Swapping side chains on a nanobody against a Rieske domain protein

The target was a Rieske domain-containing protein from Cytophagales, and the sequence used may represent a single domain of it. The binding site centred on a largely hydrophobic beta strand and the short loop after it, with neighbouring strands and two helical residues around the rim.

Target sequence: MAWHKLFNSSAEAKAAIPLTKAKLFIIDGQRICLAQTAAGFFAVDDECPHLGESLSKGTTNYLNEVVCPWHNYRYNLNNGAECKYRTRSVKTYSIKEEAAGLYIEV

Starting nanobody (VHH): QVQLQESGGGLVQPGGSLRLSCAASGFTFSSAPMYWVRQAPEKGLEWVSTIRSSGGTPYYKDSVKGRFTVSRDNAKNTLYLQMNSLKPEDAAQYYCAKPKGPVIFVEGNLAEYFYRGQGTQVTVSS

This is the structural model for those sequences.
């Protein structure tokens, strides 16, 4: 596993990924959903555990969840758990925000 | 030196098919995830498809999902894109792309992320 820079500053990250939104990164060919909530930036696998829809096409909410746009399955961004425990958890990735930028460990 | 040469473009009617090929050299092809990107006139580069180095399940831009199939032959250092049910909005210069680094922001400036070949033109006209 290694740290990768996603953005050169918090301001750049917030401009690219507004509050309540998520965007797609591809890191070494792996699809990763980077989301912003009021609590900051969070990263999960982009594939919804339910039926494979892209989580980065969804939104985030005040419960710190990403909401899959297809069937509204909701996943906690801290631990990946689906809100009703109906699916496997989505894998989460560590994010750190520093003076030099926003980073992900993959 | 990374070298990518695309071929297989041409003129096709809506609903038609084309198969693009990309000959790769100057790097260990079997170790690199590979991409197709495209550029319509007066527009920026647009991501189309990704395939992992091991093959695995490819990933597609939504507008081409179900119509396009990316594949690779690591023994021949060749990347392919099968394009079916072509639409006028698919008309573009298509590039085989090798990432310069591990991170791609899909909505970012894609020209900065990739080595590309000269491209091959796909024209779809009624």
């Amino acid at each position: 596993m290694a740290w990768h820079k996603l953005f050169n500053s918090s301001a750049e990250a917030k401009a690219a990924i507004p509050l309540t939104k998520a965007k797609l990164f591809i890191i070494d060919g792996q699809r990763i959903c980077l989301a912003q909530t009021a609590a900051g930036f969070f990263a999960v696998d982009d594939e919804c555990p339910h039926l494979g829809e892209s989580l980065s096409k969804g939104t985030t909410n005040y419960l710190n969840e990403v909401v899959c746009p297809w069937h509204n399955y909701r996943y906690n961004l801290n631990n990946g758990a689906e809100c009703k425990y109906r699916t496997r958890s989505v894998k989460t990735y560590s994010i750190k925000e520093e003076a030099a930028g926003l980073y992900i460990e993959v | 030196q990374v070298q990518l040469q695309e071929s297989g473009g041409g003129l096709v009617q809506p609903g038609g098919s084309l198969r693009l090929s990309c000959a790769a050299s100057g790097f260990t092809f079997s170790s690199a995830p590979m991409y197709w990107v495209r550029q319509a006139p007066e527009k920026g580069l647009e991501w189309v498809s990704t395939i992992r180095s091991s093959g695995g399940t490819p990933y597609y831009k939504d507008s081409v999902k179900g119509r396009f199939t990316v594949s690779r032959d690591n023994a021949k250092n060749t990347l392919y894109l099968q394009m079916n049910s072509l639409k006028p909005e698919d008309a573009a210069q298509y590039y085989c792309a090798k990432p310069k680094g591990p991170v791609i922001f899909v909505e970012g400036n894609l020209a900065e992320y990739f080595y590309r070949g000269q491209g091959t033109q796909v024209t779809v006209s009624s």

Residues are numbered sequentially along each chain, without an antibody numbering scheme. All the structures and binding outcomes described here were computed, and none was measured.

In the starting model, the binder's CDR3 lay along the target strand, with backbone hydrogen bonds from Pro102, Ile104 and Val106 to target Asp28, Ile26 and Leu24, respectively. Between them, binder Val103 and Phe105 rested on the surface around target Phe25. Binder Tyr35, Trp47 and Thr50 gathered at target Ile26, while binder Asp62 and Glu107 formed salt bridges with target Lys57 and Lys23. Each trial made one swap in the reference, meaning the best design up to that point.

Trial 1. The CDR2 swap p.Arg52Gly left predicted binding about the same. Binder Arg52 had only grazed target Gly29, and glycine made no consistent contact. Losing a long, charged side chain with so little effect suggested that it had contributed little. The starting design remained the reference.

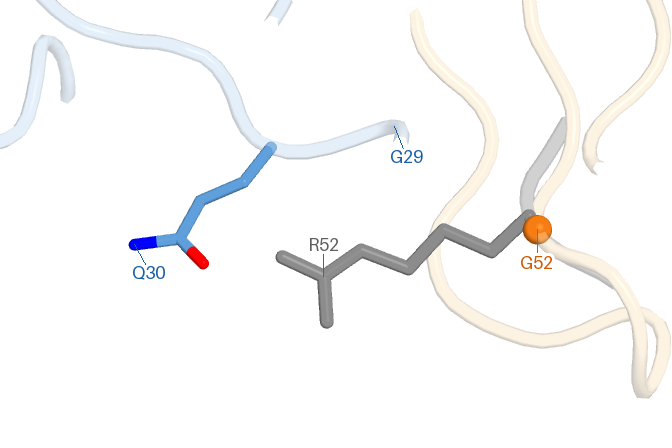
The p.Arg52Gly swap near target Gly29 and Gln30, with the old side chain in gray, the new residue in orange and target residues in blue. Dashes in these pictures mark polar contacts in a single prediction; a bond that most other predictions lack is treated as absent in the text.

Trial 2. With p.Pro102Gly in CDR3, the modelled interaction got weaker. Glycine kept the backbone hydrogen bond to target Asp28 but lost the contact that the proline ring had made with target His4. That loss, perhaps along with a more flexible backbone, probably accounted for the cost.

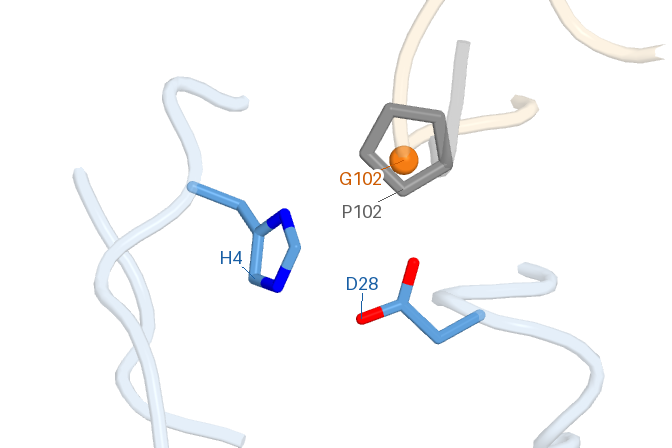
Binder position 102 in p.Pro102Gly, with target His4 and Asp28.

Trial 3. The p.Tyr35Leu swap in CDR1 was predicted to destabilize the complex severely. Binder Tyr35 had rested against target Ile26, and with leucine the nanobody could no longer be placed on the target with confidence. There were thus no reliable new contacts to inspect, but the shorter side chain may have failed to fill the space of the aromatic ring.

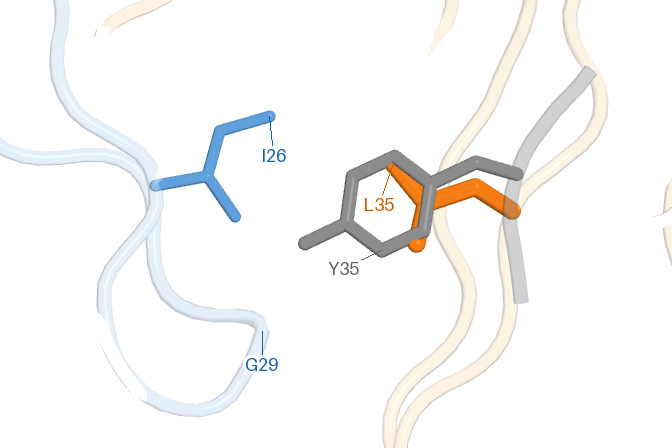
Target Ile26 and Gly29 beside the p.Tyr35Leu swap.

Trial 4. A binder carrying p.Phe105Pro in CDR3 was predicted to bind far worse. Phenylalanine had spanned target Phe7, Ala16, Lys23 and Phe25, whereas the proline variant gave no trustworthy bound arrangement. Proline offers much less surface and fits poorly within an extended strand, and either could have mattered.

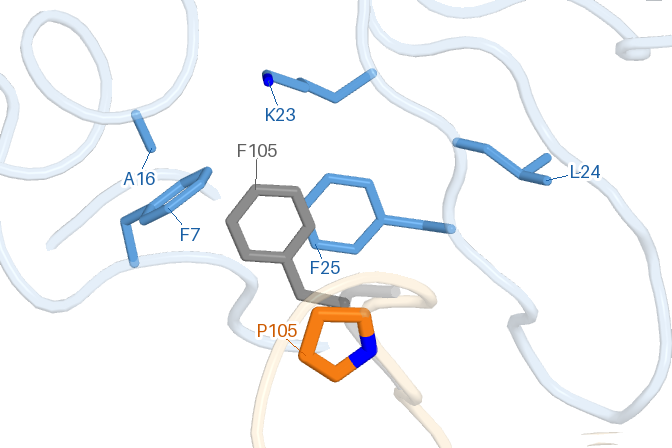
The p.Phe105Pro swap among target Phe7, Ala16, Lys23, Leu24 and Phe25.

Trial 5. The CDR3 swap p.Ile104Val was expected to enhance affinity. Isoleucine had met target Ile26 through both its side chain and a backbone hydrogen bond, and valine kept only the hydrogen bond. Valine is one carbon smaller but shares the beta branching that suits a strand, so it may have relieved crowding while preserving the backbone shape. This design became the reference.

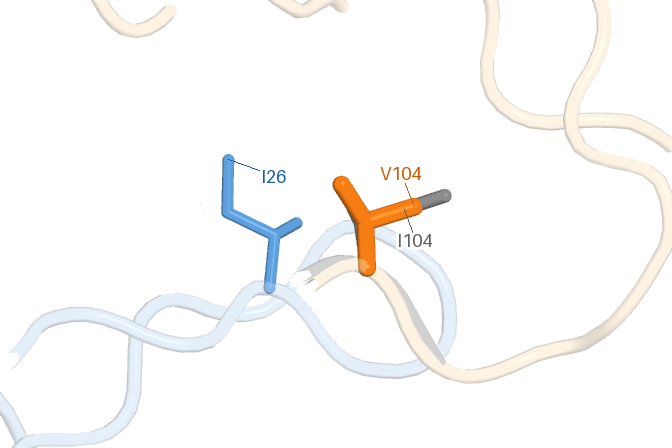
A close view of p.Ile104Val and target Ile26.

Trial 6. Made on the new reference, p.Phe105Ile was computed to be highly unfavorable. The ring's contacts with target Phe7, Ala16, Lys23 and Phe25 gave way to a complex too uncertain to interpret. Isoleucine is hydrophobic and comfortable in strands, so this result and the proline result together pointed to a need for the reach or flat shape of phenylalanine.

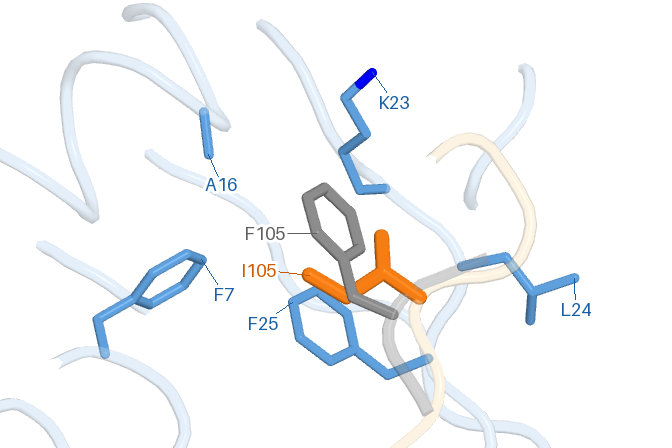
Target Phe7, Ala16, Lys23, Leu24 and Phe25 around p.Phe105Ile.

Trial 7. The modelled interaction got much weaker with p.Val106Phe in CDR3. Like valine, phenylalanine bonded to the backbone of target Leu24 and touched Leu24 and Ile26. Elsewhere, however, binder Trp47 and Thr50 both lost contact with target Ile26. Trp47 met target Arg31 instead, and binder Arg52 and Tyr59 gained hydrogen bonds to target Gln30. The bulky ring seemed to have shifted the interface, at a cost that the new bonds did not repay.

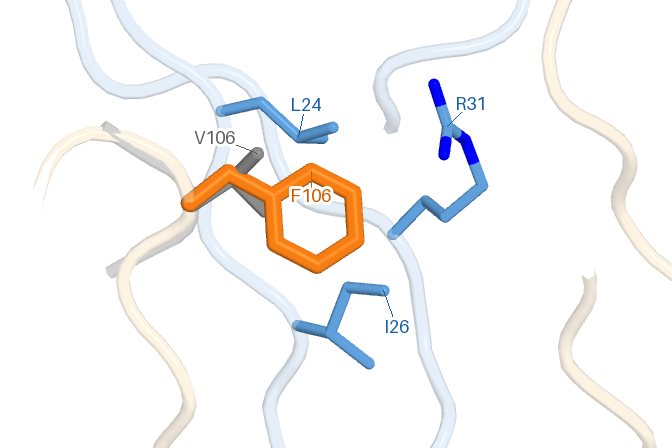
The p.Val106Phe swap with target Leu24, Ile26 and Arg31.

Trial 8. Also in CDR3, p.Val103Ile was expected to reduce affinity. Valine in the reference and isoleucine in the variant both sat against target His4, Leu6, Phe25 and Ile27, so the contacts did not explain the difference. Possibly valine already filled the available space.

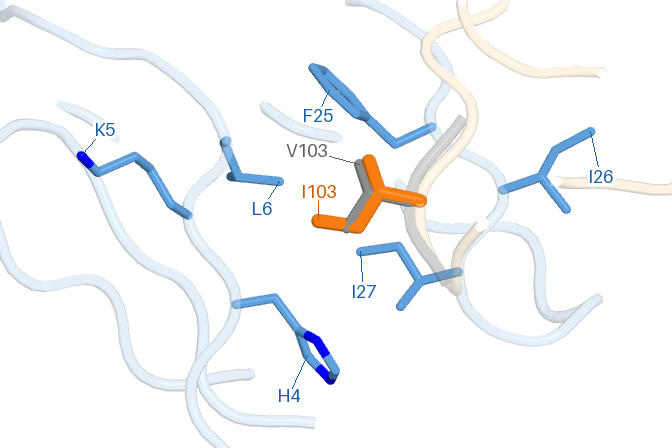
Binder position 103 in p.Val103Ile, with target His4, Lys5, Leu6, Phe25, Ile26 and Ile27.

Trial 9. The CDR2 swap p.Thr50Asn was computed to be unfavorable. Threonine had leaned on target Ile26, while asparagine only brushed Ile26 and Gly29. A polar amide was probably a poorer neighbour for the target's isoleucine than threonine, which carries a methyl group.

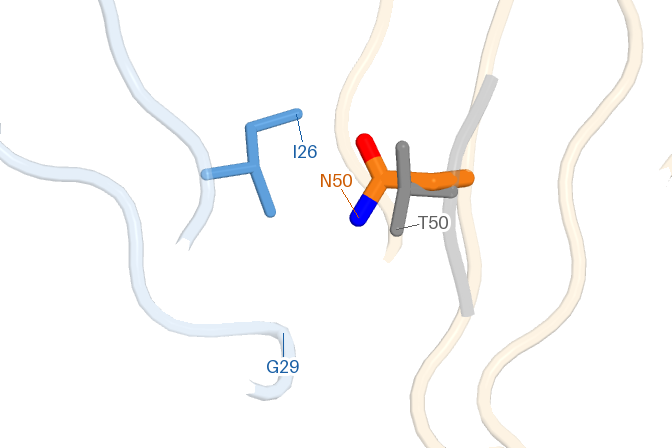
The p.Thr50Asn swap next to target Ile26 and Gly29.

Trial 10. With p.Val104Tyr, the nanobody was predicted to bind far worse. Valine had supplied a backbone hydrogen bond to target Ile26, but the tyrosine variant had no dependable placement on the target. If this position was already tight for isoleucine, a large aromatic ring would plausibly have obstructed the pairing of the strands.

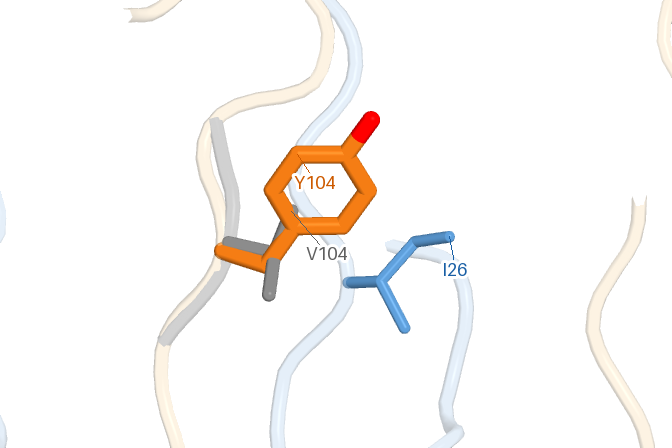
Target Ile26 alongside p.Val104Tyr.

Trial 11. In CDR2, p.Tyr59Trp was predicted to destabilize the complex. Tyrosine lay against target Gln30 and Arg31 in the reference, and tryptophan kept Arg31 while exchanging Gln30 for Gly29. The wider ring system may have fitted this end of the loop less well, although the change in contacts was too modest to settle the reason.

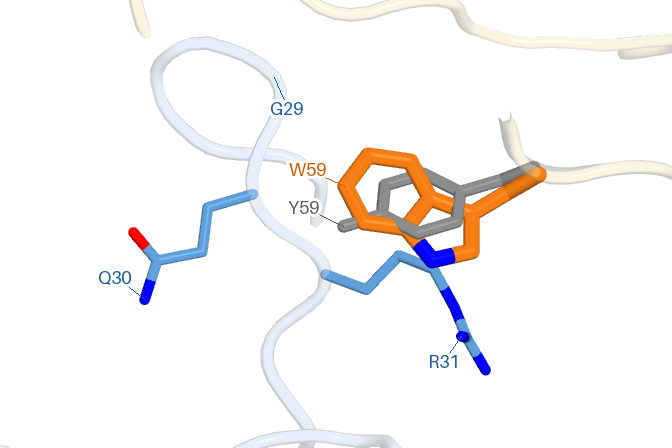
The p.Tyr59Trp swap with target Gly29, Gln30 and Arg31.

Trial 12. The p.Val104Met swap was expected to reduce affinity sharply. Methionine retained the backbone hydrogen bond to target Ile26 and added a side-chain contact with it. As with isoleucine, touching Ile26 from this position went with a poorer prediction. Extra length and the loss of beta branching were both plausible causes.

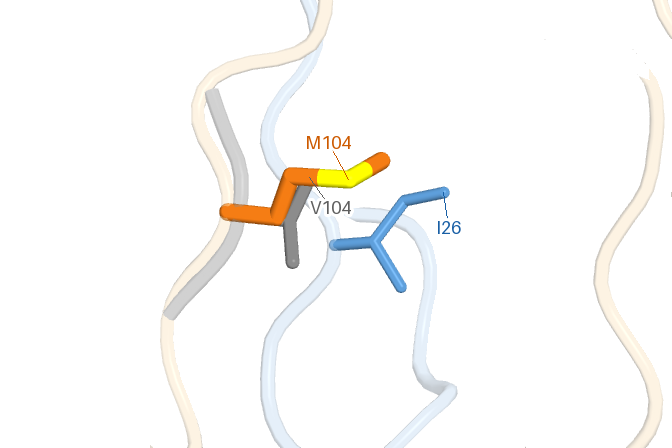
Binder position 104 in p.Val104Met, beside target Ile26.

Trial 13. The modelled interaction got weaker with p.Val106Met. Methionine preserved valine's backbone bond to target Leu24 and its contacts with Leu24 and Ile26, and binder Arg52 gained a hydrogen bond to target Gln30. No lost contact accounted for the result, though a flexible chain may have sat less snugly here than compact valine.

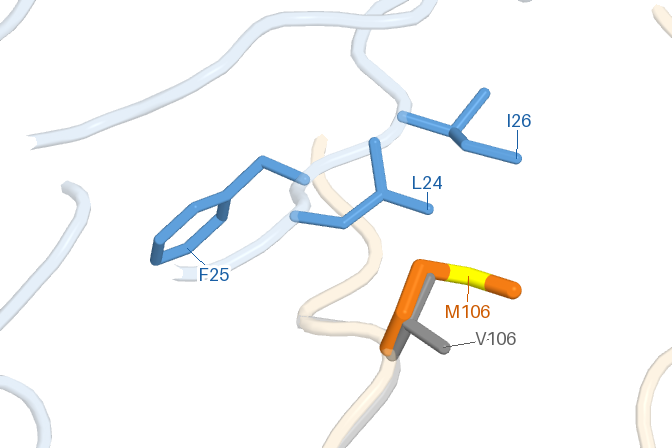
Target Leu24, Phe25 and Ile26 near p.Val106Met.

Trial 14. At the same position, p.Val106Ser was computed to be strongly unfavorable. Serine kept the backbone bond and the contact with target Leu24, and added another hydrogen bond to that residue's backbone. It no longer reached target Ile26, however, and neither did binder Thr50, while binder Trp47 picked up target Arg31. The extra polar bond apparently could not replace valine's hydrophobic cover over Ile26.

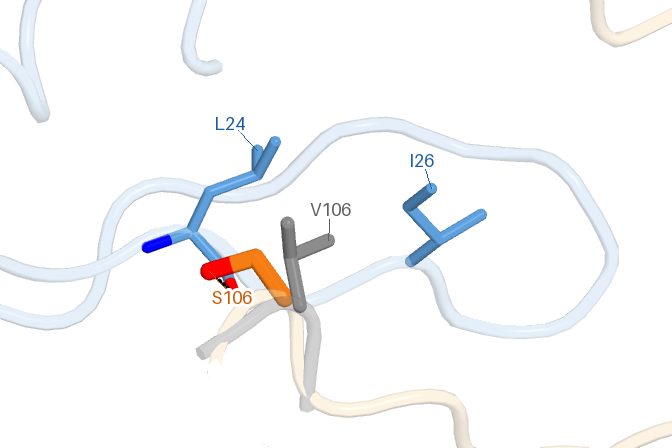
A close view of p.Val106Ser with target Leu24 and Ile26.

Trial 15. The p.Val104Phe swap was predicted to destabilize the complex greatly. Phenylalanine held the backbone bond to target Ile26 and brought its side chain against that residue, but binder Thr50 parted from Ile26 and binder Val103 from target Leu6. The ring may have acted as a wedge, in keeping with the poorer predictions for every larger residue tried at 104.

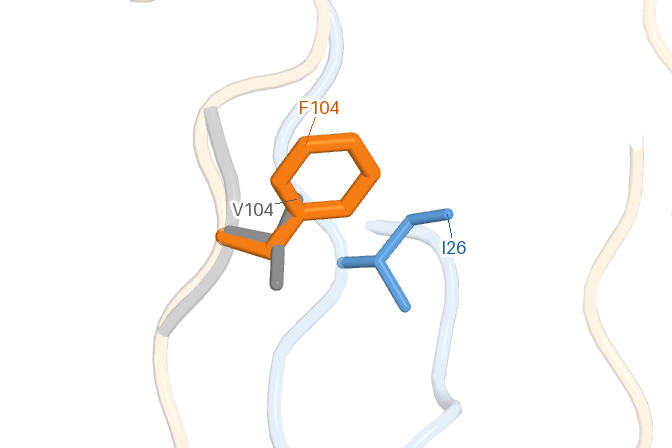
The p.Val104Phe swap beside target Ile26.

Trial 16. With p.Pro33Asn in CDR1, the modelled interaction got much stronger. Proline had pressed against target Asp28 and Gly29, which asparagine only skimmed. Meanwhile binder Tyr59 gained a contact with target Ile26 and a hydrogen bond to the backbone of Gly29, and binder Thr50 lost its contact with Ile26. The benefit therefore looked indirect: removing the rigid ring may have let the target loop settle against Tyr59. This design, carrying both Asn33 and Val104, became the reference.

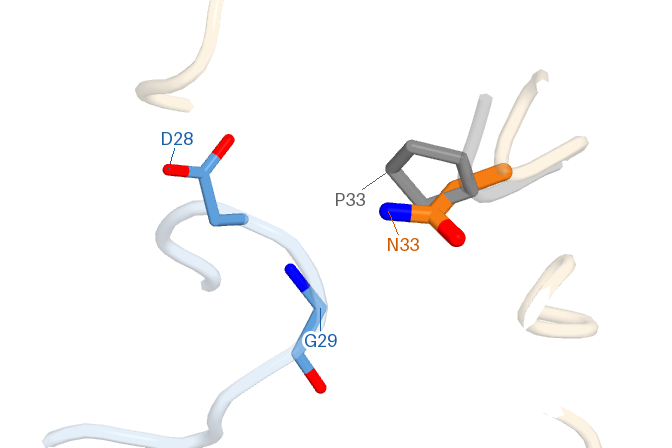
Binder position 33 in p.Pro33Asn, with target Asp28 and Gly29.

Trial 17. Against that reference, p.Pro102Thr was expected to reduce affinity. Threonine kept the backbone bond to target Asp28 and the contact with target His4, and it added a hydrogen bond to His4. The contacts alone did not explain the decline. Since glycine had also fared worse, proline's constraint on the backbone was a likely part of its value here.

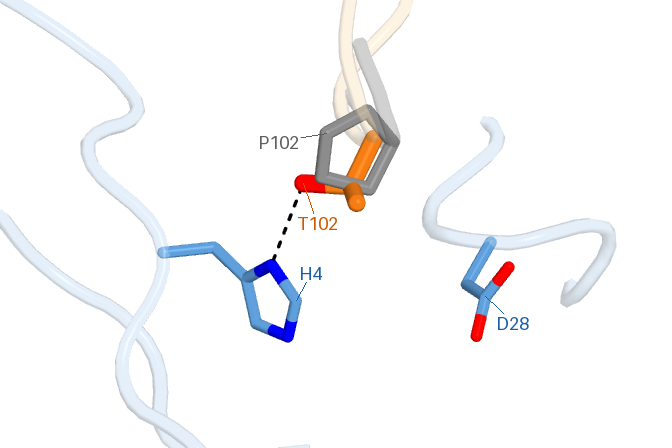
Target His4 and Asp28 next to p.Pro102Thr.

Trial 18. The p.Tyr59Arg variant was predicted to bind far worse. Arginine stayed against target Arg31 and formed a salt bridge with target Glu47, but gave up tyrosine's contact with Ile26 and its hydrogen bond to the Gly29 backbone. New hydrogen bonds also appeared from binder Asn33 to target Asp28 and from binder Glu107 to the backbone of target Leu24. These polar gains seemed to be worth less than the fit of the tyrosine, and the reference was kept.

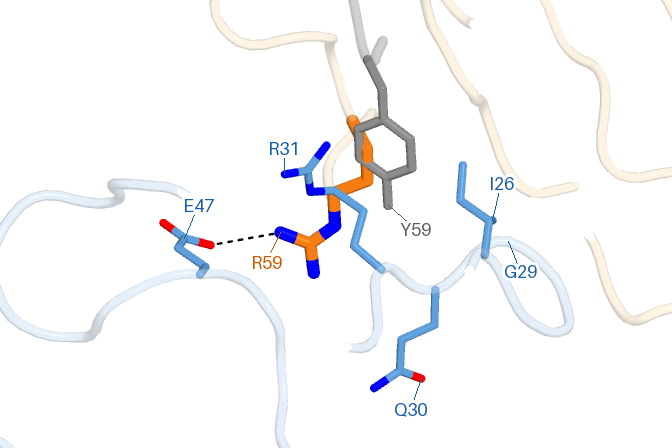
The p.Tyr59Arg swap among target Ile26, Gly29, Gln30, Arg31 and Glu47.

The best design overall was p.Pro33Asn + p.Ile104Val. It was predicted to bind far better than the starting nanobody, and its interface was modelled with confidence.

Final sequence: QVQLQESGGGLVQPGGSLRLSCAASGFTFSSANMYWVRQAPEKGLEWVSTIRSSGGTPYYKDSVKGRFTVSRDNAKNTLYLQMNSLKPEDAAQYYCAKPKGPVVFVEGNLAEYFYRGQGTQVTVSS

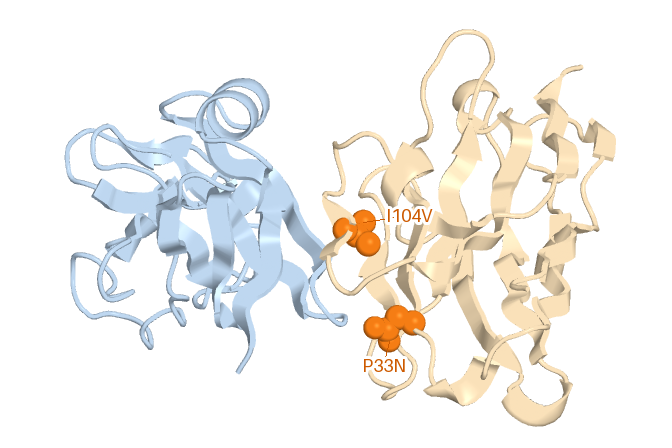
The whole final complex, with the target in pale blue, the binder in pale orange and the side chains from p.Pro33Asn + p.Ile104Val as orange spheres.

For this target, the predictions favored a CDR3 that paired its backbone with target Leu24, Ile26 and Asp28 and carried closely sized side chains. That meant rigid proline at 102, valine at 103 against target His4, Leu6, Phe25 and Ile27, and compact valine at 104. It also meant phenylalanine at 105, reaching across target Phe7, Ala16, Lys23 and Phe25, and valine at 106, covering Leu24 and Ile26.

Outside CDR3, the predictions favored tyrosine at binder positions 35 and 59, both against target Ile26, with Tyr59 also bonding to the Gly29 backbone. Asparagine was preferred to proline at 33, and threonine to asparagine at 50, although the latter comparison was made only with Pro33 present. Binder Trp47 and the salt bridges from Asp62 and Glu107 remained in the final interface, but their importance went untested.

The changes to avoid, by these predictions, were added bulk at 103, 104 or 106, a small polar residue at 106, a looser backbone at 102, a larger ring at 59, and loss of the aromatic ring at 35, 59 or 105. Extra hydrogen bonds repeatedly appeared in designs computed to bind worse, so the models seemed to favor a close, uncrowded fit around target Ile26 over additional polar contacts.